At the heart of this binding site is a glutamate, set on a beta strand with an isoleucine and a leucine close by. It belongs to a DUF1292 domain-containing protein from Bacillota, and the binder facing it is a 121-residue nanobody. All structures and binding outcomes here are computed, not measured.

The target, possibly one domain of the full protein: MDFKSVLPGVKIVKEDETGKEEELFISQNDKIIVETLNGRKIKGDFMQIEYARYTEEDDIVFVHKDENGENEGIPFDTIADICKL

The starting nanobody: EVQLVESGGGVVQPGGSLRLSCAASGFAISTYSMYWYRQAAGIERELIASIFRNGRTYYVDSVKGRFTISRDNSENTMYLQMNSLRAEDTGLYYCAAWDIENEDTNDPDYWGQGTLVTVSS

Predicted structure:
């Protein structure tokens, strides 16, 4: 077996209203939509998650936005849902 | 065909309560993000409450503690319980739905026609 490419990725475990778990795997540069609790909808390329190791701050999802080509860090606790396109 | 139909609006006195309903057809509300918006005269429509696919809810500060969003997936209906109503709550109330798997991130996919709430003495 030959390796064709290797990309970094993250697994997100989502839980539905009944407690059923759903797994979402996102590789770097995958197109995603992020819905925030306050009604924002952000479409863009997944860049990375920045983990909060030394503070009580939340982990941050970084997205390269389709809207304006700018990068945005979205605190994970403000995210209502993430979907891969 | 997708439809959202609001009901339950009316005239109430300050301090009163109303329960709004949003009956959905053509899709399962459990697979959508569902919202309540309100519009007072001369003001842009504002988001006031949300219920997401995972059952998590959100409220703007002006209604937090007074309004409760909920849904009944078996009846395909979303509700807004409005307590301790104030004159400033007067307006047209809309339900809306958005599917996160839809690539279009513009306004919600579907809107109801609105139901009028009037809070007056």
């Amino acid at each position: 077996m030959d390796f064709k490419s290797v990309l970094p990725g993250v697994k997100i475990v989502k839980e539905d209203e009944t407690g059923k778990e759903e797994e979402l795997f996102i590789s770097q540069n995958d197109k995603i939509i992020v819905e925030t609790l306050n009604g924002r909808k952000i479409k863009g390329d997944f860049m990375q998650i920045e983990y909060a190791r030394y503070t009580e701050e939340d982990d941050i999802v970084f997205v390269h936005k389709d809207e304006n080509g700018e990068n945005e860090g979205i605190p994970f606790d403000t995210i209502a849902d993430i979907c891969k396109l | 065909e997708v439809q959202l139909v609001e009901s339950g609006g009316g005239v109430v006195q300050p301090g009163g309560s109303l329960r709004l309903s949003c009956a959905a057809s053509g899709f399962a509300i459990s697979t959508y993000s569902m919202y309540w918006y309100r519009q007072a005269a001369g003001i842009e429509r504002e988001l006031i409450a949300s219920i997401f696919r995972n059952g998590r809810t959100y409220y703007v500060d002006s209604v937090k503690g007074r309004f409760t969003i909920s849904r009944d997936n078996s009846e395909n209906t979303m509700y807004l319980q409005m307590n301790s109503l104030r004159a400033e709550d007067t307006g047209l109330y809309y339900c809306a739905a958005w599917d996160i798997e839809n690539e279009d991130t513009n306004d919600p996919d579907y809107w109801g026609q609105g139901t009028l709430v009037t809070v007056s003495s």

The nanobody's CDR1 loop hydrogen-bonds to that glutamate, E35. CDR2 covers target L37, and CDR3 lies across I33, K41 and C83. Each step mutates the baseline, the best nanobody so far, and mutations carry forward only when they improve on it.

## Step 1: F52M+W98V

Binder F52 rests against target E35, L37 and A80, and W98 against I33, E35 and K41. Would F52M+W98V make a poorer binder?

Prediction: No, about as good as before.

M52 keeps L37 and A80, while V98 trades I33 for G39. Binder Y35 gains contacts along target T36 to N38, which may offset the loss of two aromatic rings.

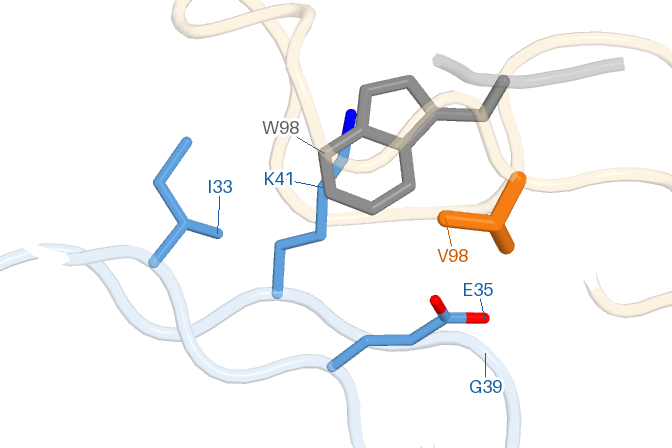
W98V beside target I33, E35, G39 and K41, with the old side chain gray, the new one orange and target residues blue. Dashes in these pictures mark polar contacts in a single prediction; the text follows the consensus of the predictions, so the two can differ.

## Step 2: S33T+S50N

Binder S33 hydrogen-bonds to target E35, and S50 grazes L37. Is there a binding penalty from S33T+S50N?

Prediction: Yes, a penalty.

T33 keeps the hydrogen bond and also leans on E35, while N50 finds no lasting partner. These contacts don't clearly explain the decline.

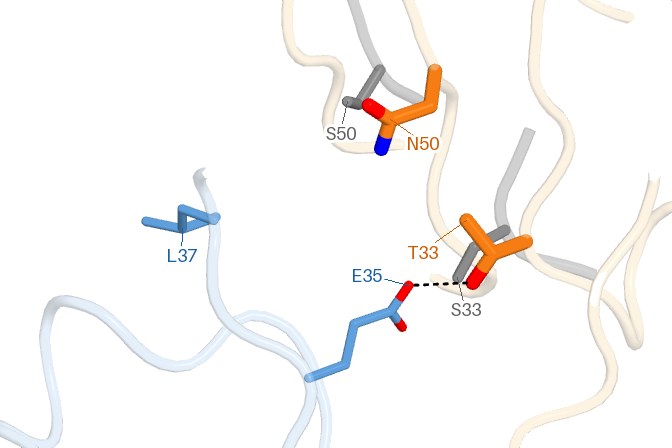
S33T+S50N near target E35 and L37.

## Step 3: W98N+E101I

In CDR3, W98 spans target I33, E35 and K41, and E101 touches C83. Does W98N+E101I raise binding?

Prediction: It doesn't; it lowers it.

N98 hydrogen-bonds to K41 but leaves I33 and E35, and I101 loses C83. A small polar side chain probably covers this patch poorly, though either mutation could contribute.

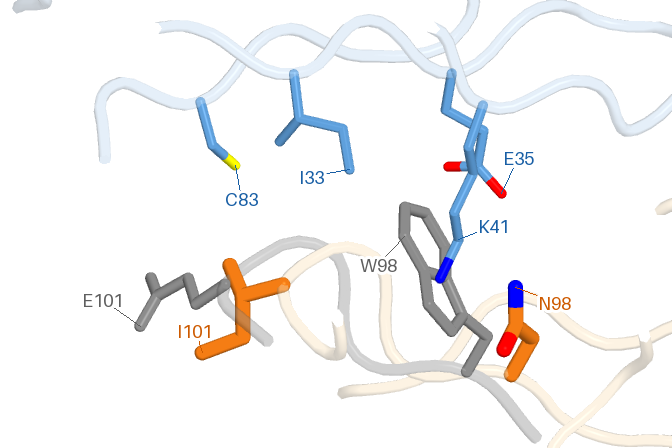
W98N+E101I with target I33, E35, K41 and C83.

## Step 4: Y32F+E103A

Binder Y32 has no stable target contact, while E103 forms a salt bridge with target K43 and touches L85. What does Y32F+E103A do to binding?

Prediction: It enhances binding, and this becomes the baseline.

F32 stays off the target, and A103 hydrogen-bonds to K43 through its backbone. New hydrogen bonds also link binder N54, N73 and N106 to target A80, E17 and K41, respectively. Alanine may let the loop settle closer, but its effect can't be separated from that of Y32F.

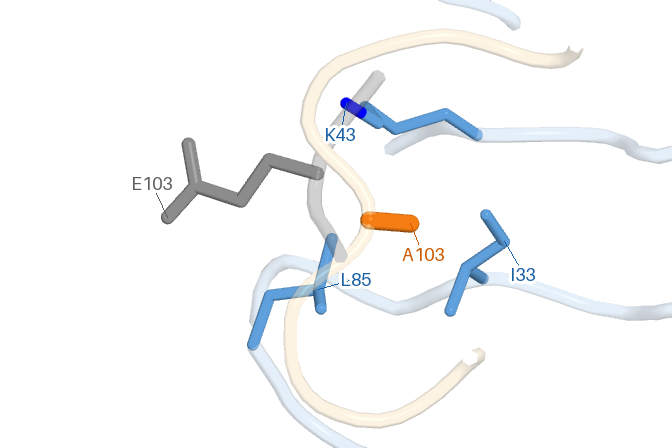
E103A beside target I33, K43 and L85.

## Step 5: W98F+D104S

Binder W98 still covers target I33, E35 and K41, and D104 just brushes K43. Would W98F+D104S make a poorer binder?

Prediction: Yes, a poorer one.

F98 leaves I33 and lies against E35, G39, R40 and K41, while S104 has no regular partner. The recently gained hydrogen bonds from binder N54 and N106 disappear, so a shifted fit may be responsible.

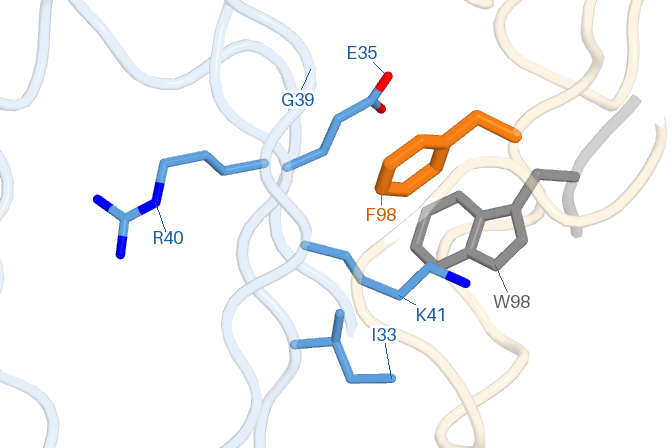
W98F among target I33, E35, G39, R40 and K41.

## Step 6: W98F+D109N

The same swap of W98, over target I33, E35 and K41, now comes with a mutation at binder D109, which makes no lasting contact. Any binding penalty from W98F+D109N?

Prediction: None, and no bonus either.

Here F98 holds I33 and K41 and gives up E35, while N109 stays unengaged. The smaller ring seems adequate in this position.

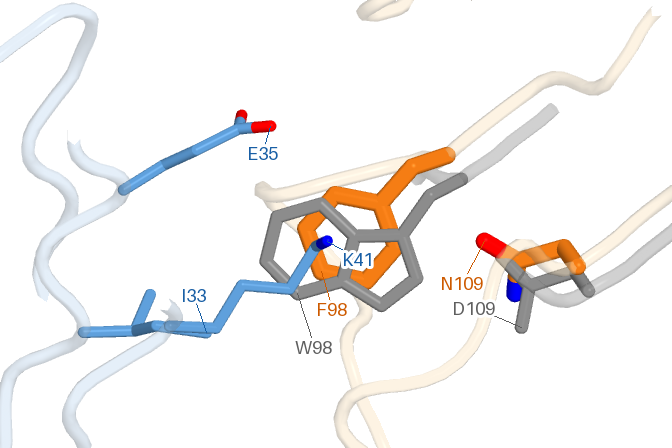
W98F+D109N with target I33, E35 and K41.

## Step 7: W98F+P108E

Binder P108 skims target K41, which W98 contacts along with I33 and E35. Does W98F+P108E raise binding?

Prediction: It does, and both mutations join Y32F+E103A in the baseline.

F98 again sits on I33 and K41. E108 has no steady partner, but its neighbors gain some: binder D107 and D109 form salt bridges with target K43 and K41, and D104 meets L85. Since W98F brings no gain in its other pairings, replacing proline plausibly frees the loop to turn its acids toward the lysines.

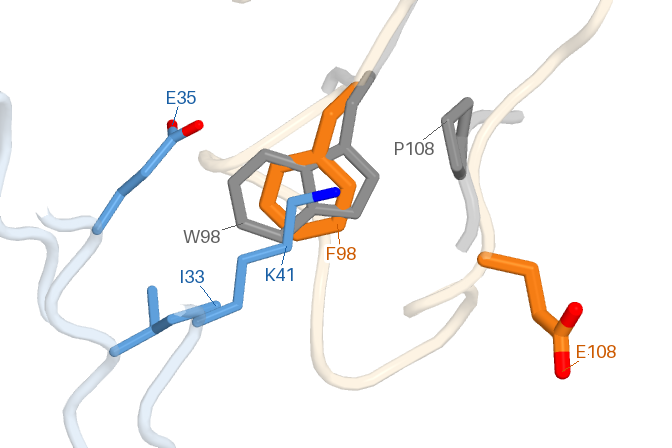
W98F+P108E with target I33, E35 and K41.

## Step 8: S33N+E101M

Binder S33 donates a hydrogen bond to target E35, and E101 sits near the like-charged E22. How does S33N+E101M affect binding?

Prediction: It impairs binding.

N33 bonds to both E35 and D81, and M101 lightly touches C83 and L85. However, binder D107 loses its bridge to K43 and N73 its bond to E17, which may outweigh the local gains.

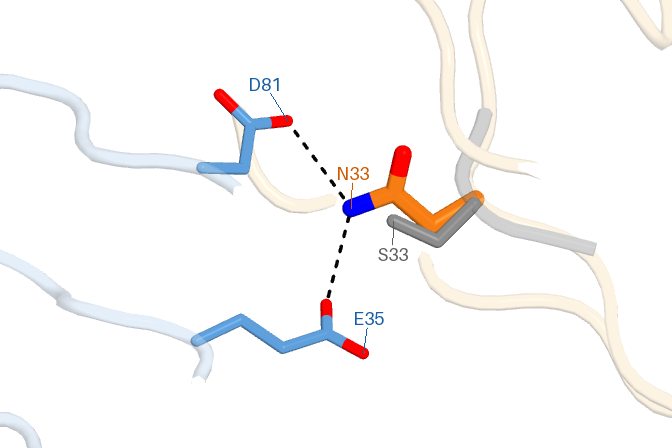
S33N beside target E35 and D81.

## Step 9: I100R+E101Y

Binder I100 nestles among target I33, D81 and C83, with E101 near target E22. Would I100R+E101Y make a poorer binder?

Prediction: Yes, a far poorer one.

R100 keeps only C83, and Y101 has no settled contact. Binder A103 and D107 also lose their bonds to K43. Arginine's long, charged side chain probably suits this largely nonpolar spot badly, although it isn't tested alone.

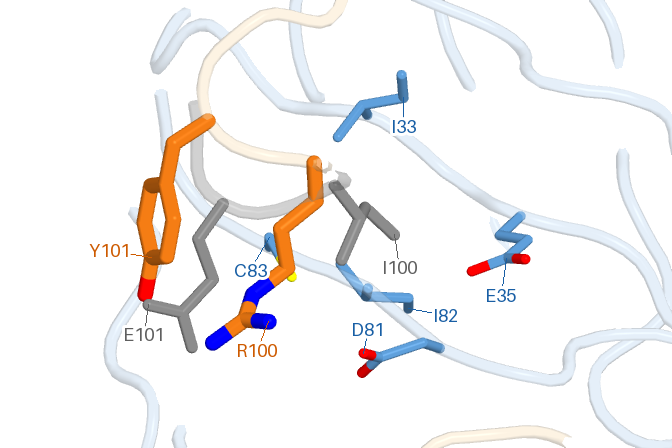
I100R+E101Y with target I33, E35, D81, I82 and C83.

## Step 10: F98D+I100L

Binder F98 and I100 share target I33, with F98 also on K41 and I100 on D81 and C83. Does F98D+I100L carry a binding penalty?

Prediction: Yes, a large one.

D98 forms a salt bridge with K41 but leaves I33. L100 shifts to I33, E35 and K41, and binder D107 loses its bridge to K43. The new charge pair apparently can't repay the lost packing and bridge.

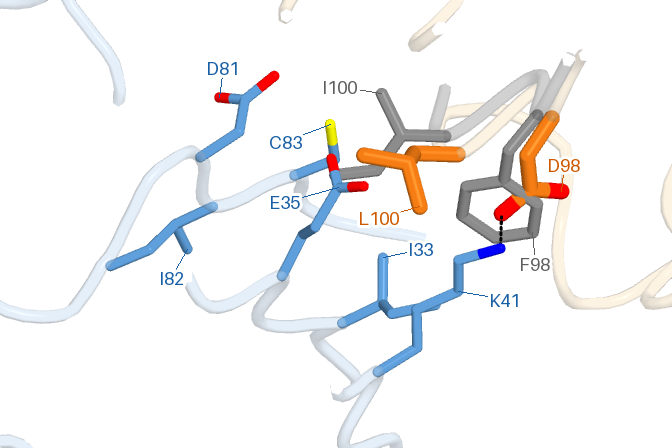
F98D+I100L among target I33, E35, K41, D81, I82 and C83.

## Step 11: Y58F+I100L

In CDR2, Y58 lies against target L37 and N38, while in CDR3, I100 touches I33, D81 and C83. Does Y58F+I100L raise binding?

Prediction: It doesn't; binding is flat.

F58 keeps both partners, suggesting the hydroxyl is dispensable. L100 retains isoleucine's contacts and adds E35. That tolerance points to F98D as the likelier problem in step 10.

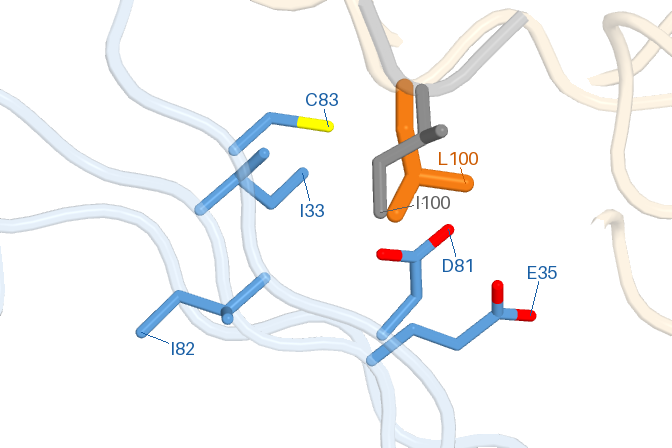
I100L among target I33, E35, D81, I82 and C83.

## Step 12: F98L+D107K

Binder F98 covers target I33 and K41, and D107 pairs with K43. What does F98L+D107K do to binding?

Prediction: It impairs binding severely.

L98 retains only K41, and K107 scarcely reaches K43. Binder A103 and D104 lose contacts too. Putting lysine opposite lysine likely repels the loop, and the loss of I33 packing may add to the damage.

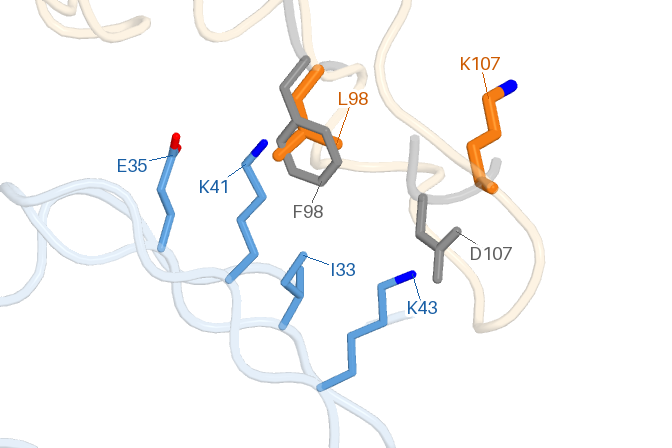
F98L+D107K with target I33, E35, K41 and K43.

## Step 13: F98Q+D107L

Again the starting points are F98, on target I33 and K41, and D107, bridged to K43. Would F98Q+D107L make a poorer binder?

Prediction: Yes, a much poorer one.

Q98 touches only K41, L107 disengages, and binder I100 slips off D81 and C83. No charge is reversed here, so losing the bridge and nearby packing seems costly even without repulsion.

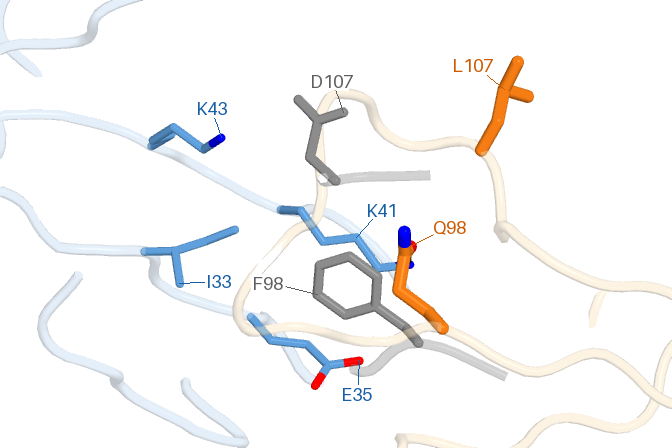
F98Q+D107L with target I33, E35, K41 and K43.

## Step 14: R53N+Y58S

Binder R53 forms a salt bridge with target D81 despite the positive K14 nearby, and Y58 rests on L37 and N38. Any binding penalty from R53N+Y58S?

Prediction: Yes, a heavy one.

N53 hydrogen-bonds to D81. S58 touches L37 and bonds to its backbone, but loses N38. Neutral hydrogen bonds appear to be poor substitutes for a charge pair and a broad ring together.

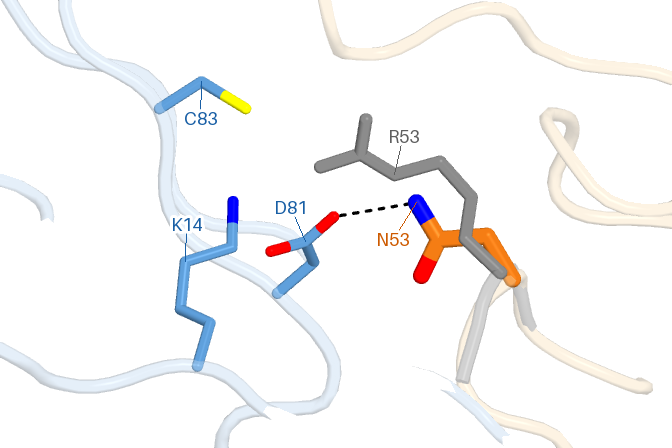
R53N near target K14, D81 and C83.

## Step 15: S33Y+I100R

The binder's small S33 bonds to target E35, and I100 fits against I33, D81 and C83. Does S33Y+I100R raise binding?

Prediction: It doesn't; it lowers it sharply.

The variant can't be placed reliably on the target, so its contacts are unknown. Tyrosine may crowd E35, and arginine may fit badly, as suspected in step 9.

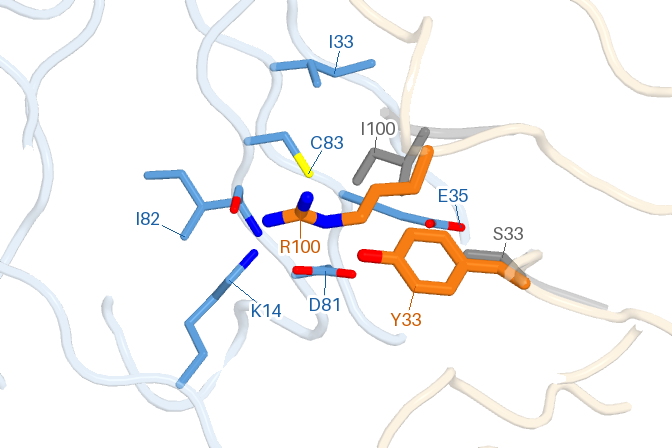
S33Y+I100R laid onto the baseline's pose, with target K14, I33, E35, D81, I82 and C83.

## Step 16: I29V+D104S

Binder I29 makes no sustained target contact, and D104 leans on target L85. What does I29V+D104S do to binding?

Prediction: It leaves binding about unchanged.

V29 remains uninvolved and S104 still meets L85, though binder A103 loses its backbone bond to K43. Position 104 seems not to need a charge in this baseline, so the decline in step 5 may depend on its different context.

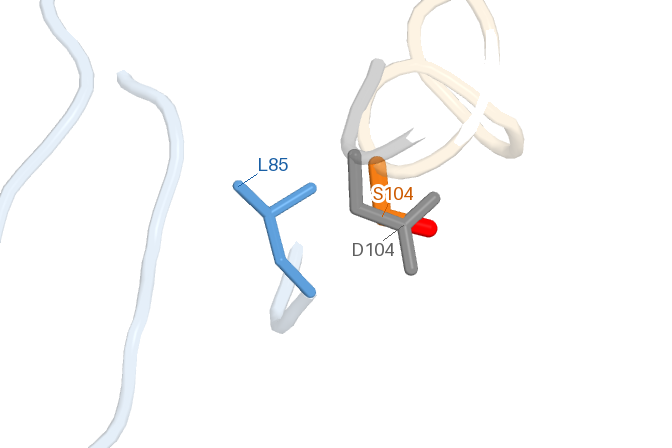
D104S beside target L85.

## Step 17: Y35N+R53N

Binder Y35 hydrogen-bonds to target E35, and R53 pairs with D81. Would Y35N+R53N make a poorer binder?

Prediction: Yes, a far poorer one.

N35 loses E35, presumably because it is too short, and N53 offers D81 only a hydrogen bond. Binder D107 also loses its bridge to K43. Both R53N variants fare badly, which implicates arginine's charge without isolating it.

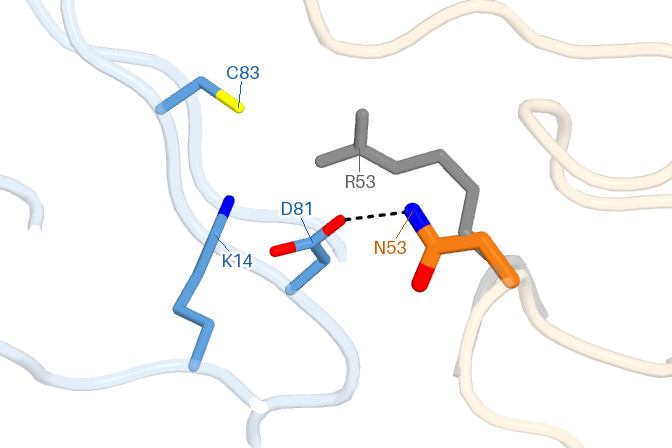
R53N with target K14, D81 and C83.

## What this target wants

The best design comes from step 7 and carries Y32F+W98F+E103A+P108E. It is predicted to bind far better than the start, with moderate confidence in the modelled interface.

Its sequence: EVQLVESGGGVVQPGGSLRLSCAASGFAISTFSMYWYRQAAGIERELIASIFRNGRTYYVDSVKGRFTISRDNSENTMYLQMNSLRAEDTGLYYCAAFDIENADTNDEDYWGQGTLVTVSS

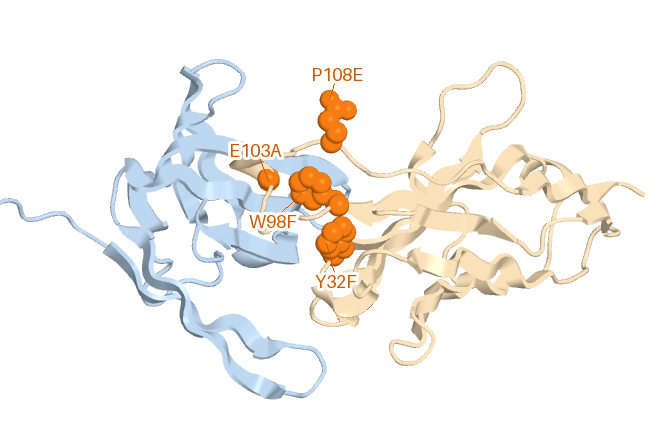
The final complex, with the target pale blue, the binder pale orange and side chains that differ from the start as orange spheres.

Because mutations come in pairs, lessons about single positions are inferences. The predictions favor an acidic CDR3 facing the target's lysines, with binder D107 on K43 and D109 on K41. Alanine at 103 and glutamate in place of proline at 108 accompany the gains, perhaps by letting the loop settle.

Over target I33, they favor nonpolar packing: isoleucine or leucine at binder position 100, and phenylalanine or tryptophan at 98, where valine is also tolerated in one pairing. Elsewhere, they favor keeping binder S33 and Y35 as hydrogen-bond donors to target E35, R53 opposite D81, and an aromatic ring at 58 against L37 and N38.

The predictions argue against polar replacements at binder position 98, arginine at 100, larger side chains at 33, and removing the charge at 53 or 107. Above all, they favor preserving the existing packing and salt bridges at these positions over adding a new hydrogen bond at their expense.